The target is a DnaJ domain-containing protein from Halanaerobium, and the binder is a minibinder of 79 residues.

Target sequence: MHDDQLTPENIIKAAEILKLKNKESLLDIKNKYRSLAKKWHPDSCKEKQKDCEEKIREISWAYNIIKNYCQNYLYDFKKGEIIDNLPRDIQAQEKLKRQFKKGSLWS

Starting binder, the first parent sequence: GSKKLSKEEKEKLFDSFLKRAKKEGRLDKNMSKEEFDQLRNDSMDLLDDFGGDLSPESAYYLQLAQYMNKKEQEKKRKQ

Modelled complex:
Amino acid sequence: MHDDQLTPENIIKAAEILKLKNKESLLDIKNKYRSLAKKWHPDSCKEKQKDCEEKIREISWAYNIIKNYCQNYLYDFKKGEIIDNLPRDIQAQEKLKRQFKKGSLWS
Amino acid sequence: GSKKLSKEEKEKLFDSFLKRAKKEGRLDKNMSKEEFDQLRNDSMDLLDDFGGDLSPESAYYLQLAQYMNKKEQEKKRKQ
């Protein structure tokens, strides 16, 4: 069912509609969806009602595609892959721990 | 935040939104009670998923749009 729409072309288009960067966290994706919804729903929209309704439907479609992509994503649970995909500050902390844990001071 | 609605308050609010959408012809006139209840619950779930940062009105409009998109897709599939 979702598989009909879960294509590379649709995922790319949905990411463009939601204005996603090449790498985004799920939290940032949700924040962009919220921000776009706030801008385009009828109570806030500054454009013609028809255009606002079209935009909301487009944004909603796009989020559904991205959500399904993320829900079916195959995460790699090897330690190096985990560290490479942590938030930057946490990743830096983990790299420092590795440096000190290797015992460079007593080897 | 400080203005979180109770579950009952959310249910009543979304019920009123959806009943209006039905009167305005935005919902399938043959919509079952189960479909109506599911759309309400999906709207409440979206609101909860985003915490206090998504307004009930935004949650409603997004889920109504999801419903309309799904109905359009089902129609195209059968053709």

Every structure and every effect on binding described here was computed, by a model that predicts the complex and judges its interface, and none was measured.

The first design made two changes in the binder's helix 3, E57->L and E72->R. In the parent sequence, E57 sat close to the target's D43, a like charge, while E72 formed a salt bridge with the target's R57. Together the changes were likely a large setback, by prediction, and the parent sequence stayed in place. The model gave no trustworthy placement for either new side chain. One plausible factor is that R72 would bring a positive charge towards R57, which is also positive, but the two changes were not tested apart.

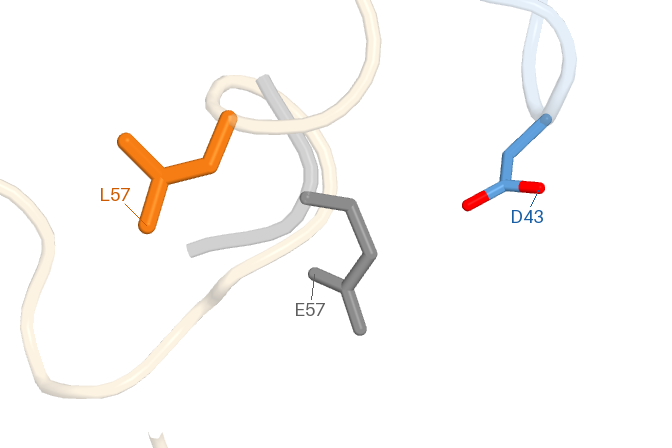
The E57->L change near the target's D43, laid onto the earlier design's pose, with the old side chain in gray, the new one in orange and the target in blue. Throughout, dashed lines are the polar contacts of just the one model drawn; the discussion ignores those that don't recur across predictions.

The next design changed Y61->N and A65->N, also in helix 3. Y61 had packed against the target's H41 and P42, and A65 against its I56 and R57. Scored against the target, the pair gave a large predicted loss in affinity, so the parent sequence was kept. Neither asparagine could be placed with confidence. Asparagine is polar and poorly suited to replacing nonpolar packing, which may have counted at one site or both.

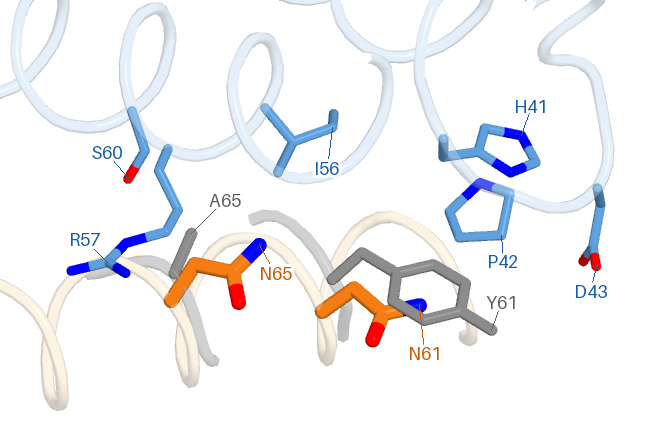
Y61->N and A65->N, laid onto the earlier design's pose, beside the target's H41, P42, D43, I56, R57 and S60.

A further design paired Y61->N with D49->G in helix 2. Y61 again started from its packing on H41 and P42. D49 held the target's K30 twice, through a backbone hydrogen bond and through a salt bridge from its side chain. For binding to the target, this pair was predicted to be strongly harmful, and it was not carried forward. The contacts of the new residues could not be read reliably. Glycine has no side chain and so cannot form the salt bridge to K30, a likely contributor, though the design does not separate it from Y61->N.

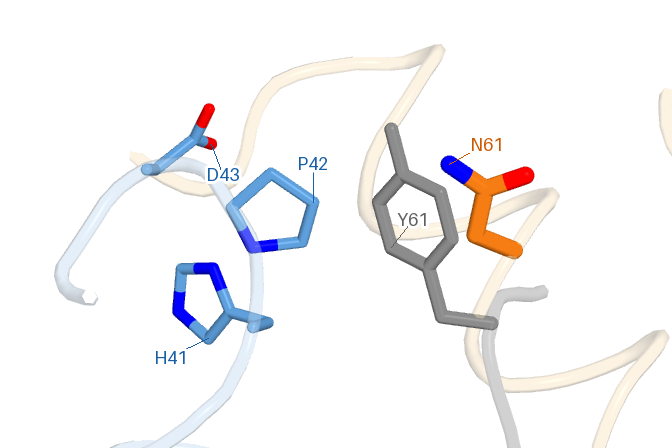
Y61->N beside the target's H41, P42 and D43.

Four changes in helix 3 came next: E57->F, Q66->M, N69->D and Q73->I. E57 was still near D43. Q66 made hydrogen bonds to the target's S60 through both its backbone and its side chain, and lay against S60 and N64. N69 used its side chain to hydrogen-bond with R57, and Q73 only grazed Q5. The set was predicted to weaken binding greatly, and the parent sequence stood. No dependable pose emerged for the four. Methionine cannot replace the hydrogen bonds of glutamine's side chain, which may be part of the cause, but the blame cannot be divided.

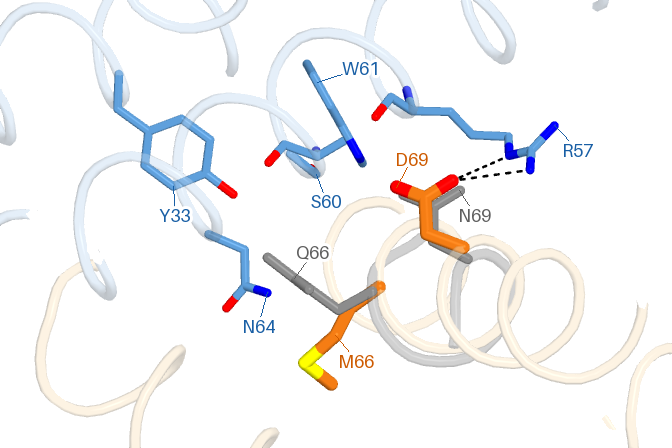
Q66->M and N69->D near the target's Y33, R57, S60, W61 and N64.

The following design combined E24->R in helix 1 with Y61->L in helix 3. E24 had no steady contact with the target, and Y61 packed on H41 and P42. This combination was likely an improvement, by prediction, and it became the new parent sequence. L61 kept the packing on H41 and P42, R24 still had no steady partner, and the binder's E57 now rested against H41. Leucine is nonpolar and seems to suit this surface, but the gain cannot be assigned to either change alone.

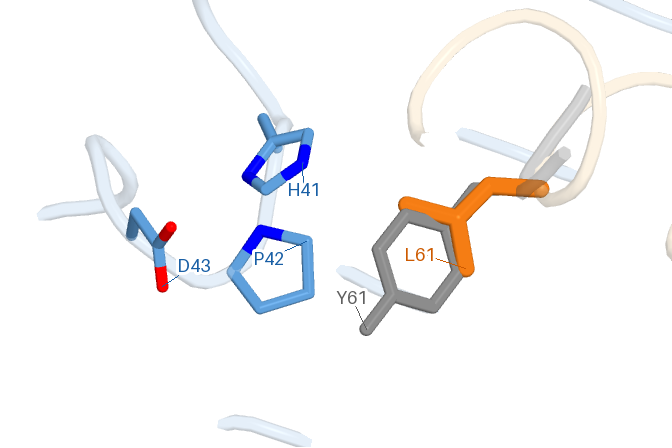
Y61->L beside the target's H41, P42 and D43.

One change was then tried by itself, N69->V. N69 hydrogen-bonded through its side chain to R57, reaching both that residue's backbone and its side chain. Scored against the target, the variant showed a large predicted loss in affinity, and the parent sequence was retained. V69 had no pose worth reading. Valine's side chain cannot hydrogen-bond, so losing the link to R57 is a reasonable explanation.

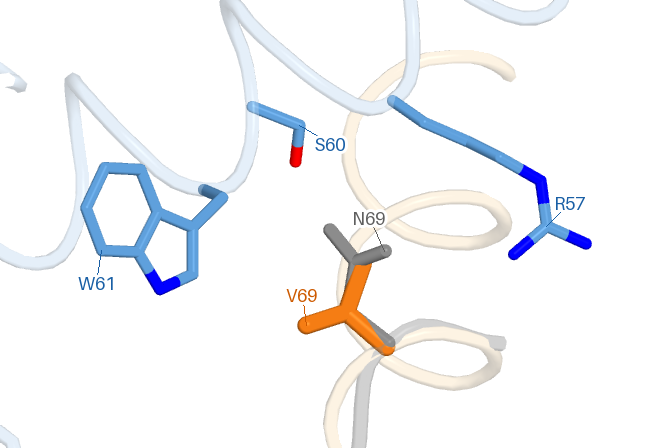
N69->V near the target's R57, S60 and W61.

Another design carried four changes: R26->H and S55->T in loops, and Q63->M and Q66->N in helix 3. R26 had a salt bridge with the target's E53, Q66 had its hydrogen bonds to S60, and S55 and Q63 touched nothing steadily. For binding to the target, the group was predicted to be beneficial, and it became the parent sequence. H26 now hydrogen-bonded to D43, and N66 to N64. The binder's R20 and R24 both formed salt bridges with D43, while D53 lost its contacts with R34 and E57 its packing on H41. The new positive charges around the acidic D43 may explain the gain, although no single change can be credited.

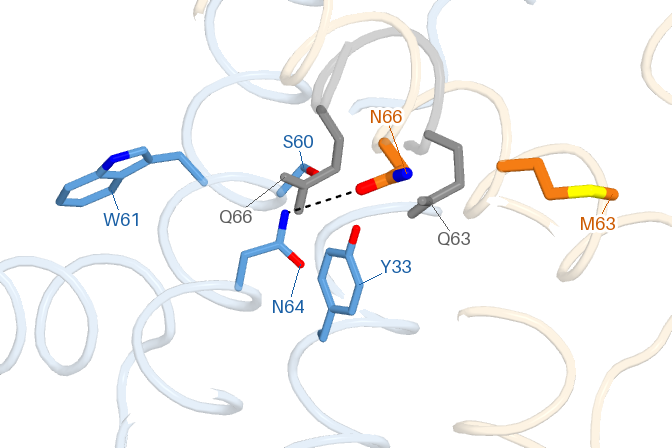
Q63->M and Q66->N near the target's Y33, S60, W61 and N64.

Two aromatic residues were introduced next, L54->Y in a loop and Q73->W in helix 3. L54 had only light contact with R34, and Q73 now hydrogen-bonded to Q5. The pair was predicted to weaken binding greatly, so it was dropped. Neither aromatic ring was placed with confidence. W73 would give up glutamine's hydrogen-bonding group, but such modest contacts do not really explain so large a drop.

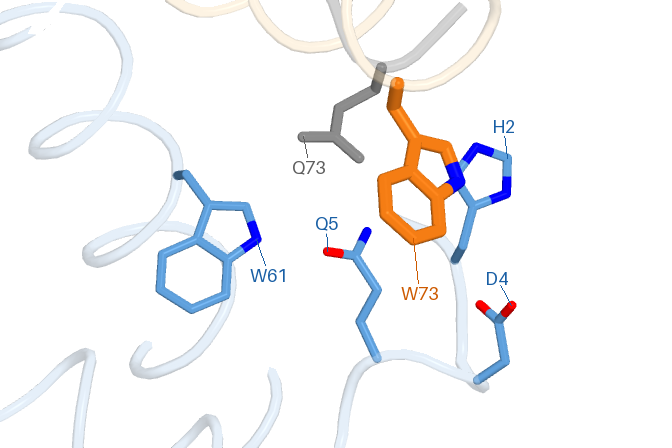
Q73->W near the target's H2, D4, Q5 and W61.

L61->Y was then tried alone, restoring the starting residue in the newer parent sequence. L61 was packing on the target's A37, K38 and H41. The change was likely a large setback, by prediction, and leucine stayed. Y61 packed on H41 and P42 but no longer on A37 or K38, and R20 lost its salt bridge with D43. Tyrosine is bulkier than leucine and carries a polar hydroxyl, so it may fit less well against A37.

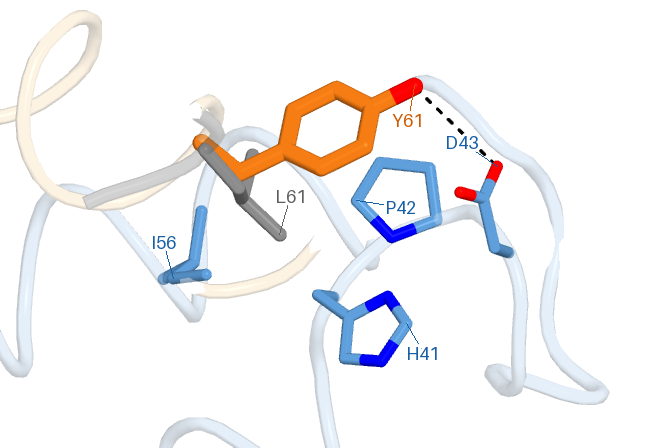
L61->Y beside the target's H41, P42, D43 and I56, with the old binder laid onto the new pose.

Its neighbor was tested next, with L62->E as the only change. L62 packed on the target's Y33 and R34. Scored against the target, this variant gave a large predicted loss in affinity, and the parent sequence was unchanged. E62 had no reliable pose. Glutamate could in principle attract R34, so the likelier problem is a charge where a nonpolar side chain had been packing.

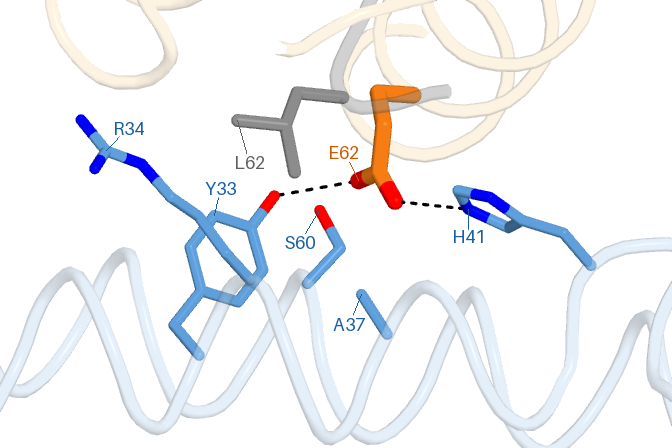
L62->E near the target's Y33, R34, A37, H41 and S60.

N66->Q followed, bringing back the starting residue at that position. N66 was hydrogen-bonded to the target's N64. For binding to the target, the change was predicted to be harmful, by a plain margin rather than a large one, and N66 was kept. Q66 made only faint contact with Y33 and S60, and L61 lost its packing on A37. Glutamine has the same polar group on a longer side chain, so length probably matters here.

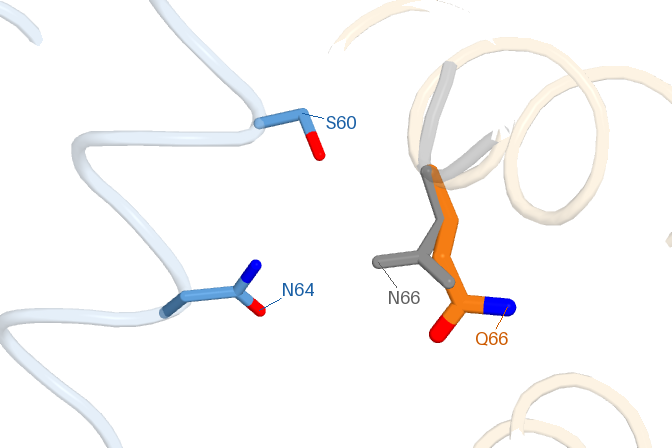
N66->Q near the target's S60 and N64.

Another design shortened two leucines, L62->V and L64->V. L62 packed on Y33 and R34, and L64 on P42. Together they were predicted to weaken binding greatly, and both leucines remained. The valines could not be placed with confidence. Valine is nonpolar too, but smaller, so lost packing is a fair guess, without showing which site mattered more.

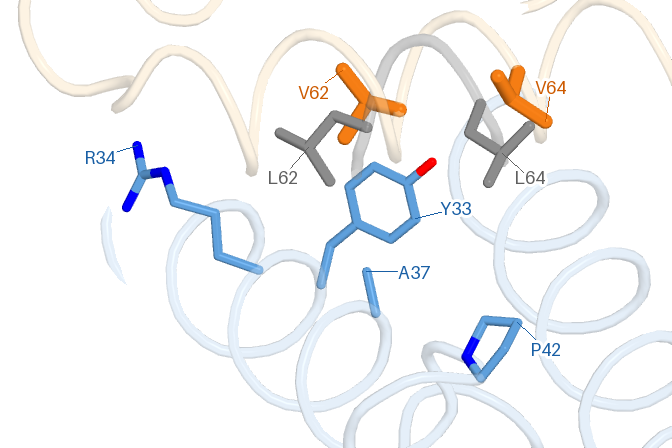
L62->V and L64->V near the target's Y33, R34, A37 and P42.

A broader design made four changes: R24->L, F50->V, Y60->F and L62->E. R24 had a salt bridge with D43, and Y60 packed on H41 and D43 and hydrogen-bonded to D43. F50 packed on K30, Y33, R34 and Y63, and L62 on Y33 and R34. The set was likely a large setback, by prediction, and the parent sequence held. None of the replacements had a readable pose. L62->E had already been predicted to be very costly alone, so it may account for much of this, leaving the other three unjudged.

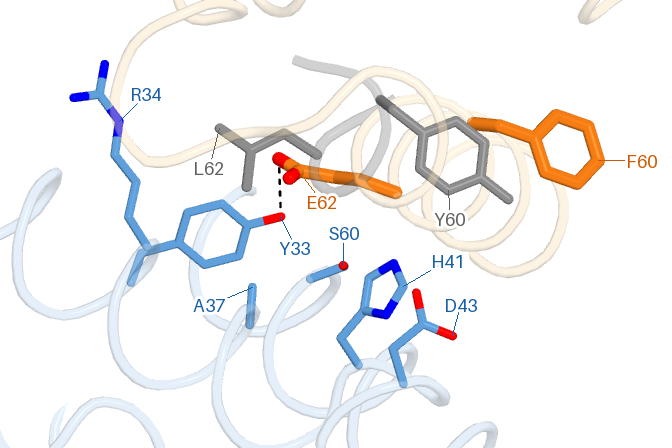
Y60->F and L62->E near the target's Y33, R34, A37, H41, D43 and S60.

R20->K came next, a single change in helix 1 that kept the positive charge. R20 had a salt bridge with D43. Scored against the target, the variant showed a plain predicted loss in affinity, and arginine stayed. K20 had no steady contact, and Y60 also lost its packing on D43. Since the charge was the same, arginine's larger charged group, with more hydrogen-bonding capacity, may be what D43 favors.

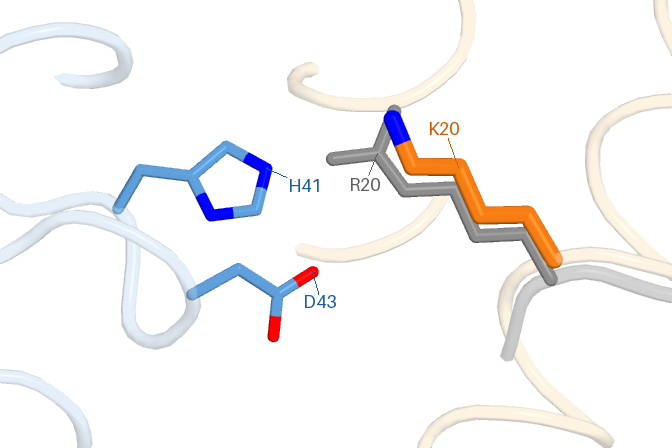
R20->K near the target's H41 and D43.

S58->D, in helix 3, was also tested alone. S58 had no steady contact with the target. For binding to the target, the change was predicted to be beneficial, and it entered the parent sequence. D58 formed salt bridges with the target's R34 and K38, so a negative charge facing two positive ones is the likely reason.

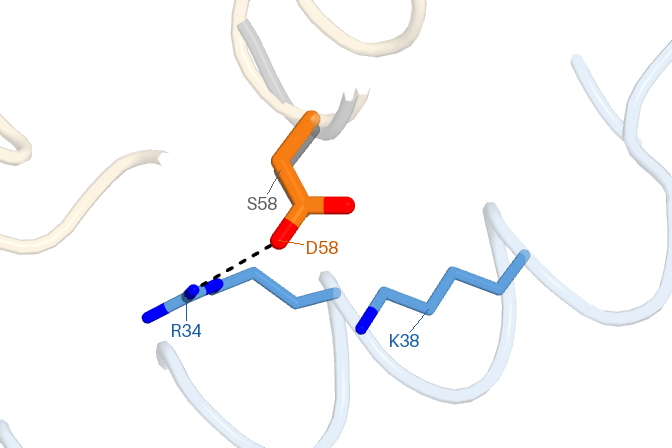
S58->D near the target's R34 and K38.

Two neighboring loop changes followed, D53->R and L54->A. D53 only brushed R34, while L54 packed on it. The pair was predicted to weaken binding greatly and was not adopted. R53 lay lightly against L27 and R34, A54 touched nothing steadily, and F50 lost its packing on R34. R53 places a positive charge near another, which may have hurt, but the loss of leucine's bulk could matter as well.

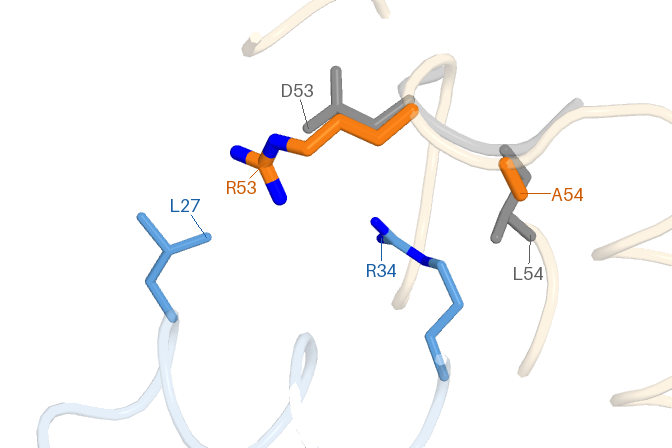
D53->R and L54->A near the target's L27 and R34.

The best design overall was therefore the parent sequence with S58->D added. It also carried E24->R, R26->H, S55->T, Y61->L, Q63->M and Q66->N, and it was predicted to bind far better than the starting binder.

Final binder: GSKKLSKEEKEKLFDSFLKRAKKRGHLDKNMSKEEFDQLRNDSMDLLDDFGGDLTPEDAYLLMLANYMNKKEQEKKRKQ

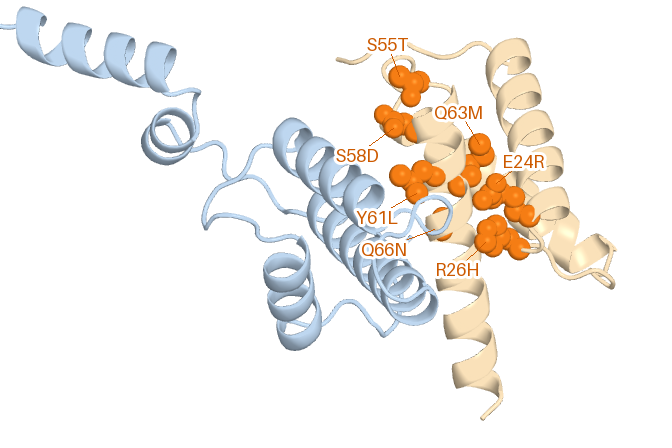
The whole final complex, target in pale blue and binder in pale orange, with the side chains that differ from the start as orange spheres.

The predictions favor a binder that matches this target's charges around a nonpolar core. The acidic D43 is met by R20, R24 and H26; arginine is preferred to lysine at 20, while 24 and 26 were changed only in company. The basic residues want acids: D49 for K30 and K67, and D58 for R34 and K38, the latter supported by a change made alone. In the core, L61 and L62 should stay leucine, since tyrosine at 61 and glutamate at 62 were each costly alone. F50, L64, A65 and M68 add nonpolar packing, but their own worth was never isolated. Among polar positions, N66 is favored over glutamine, and N69 should not become valine. What to avoid is a charge within the nonpolar core, the loss of a side chain that hydrogen-bonds and, more tentatively, a positive charge near R34 or R57.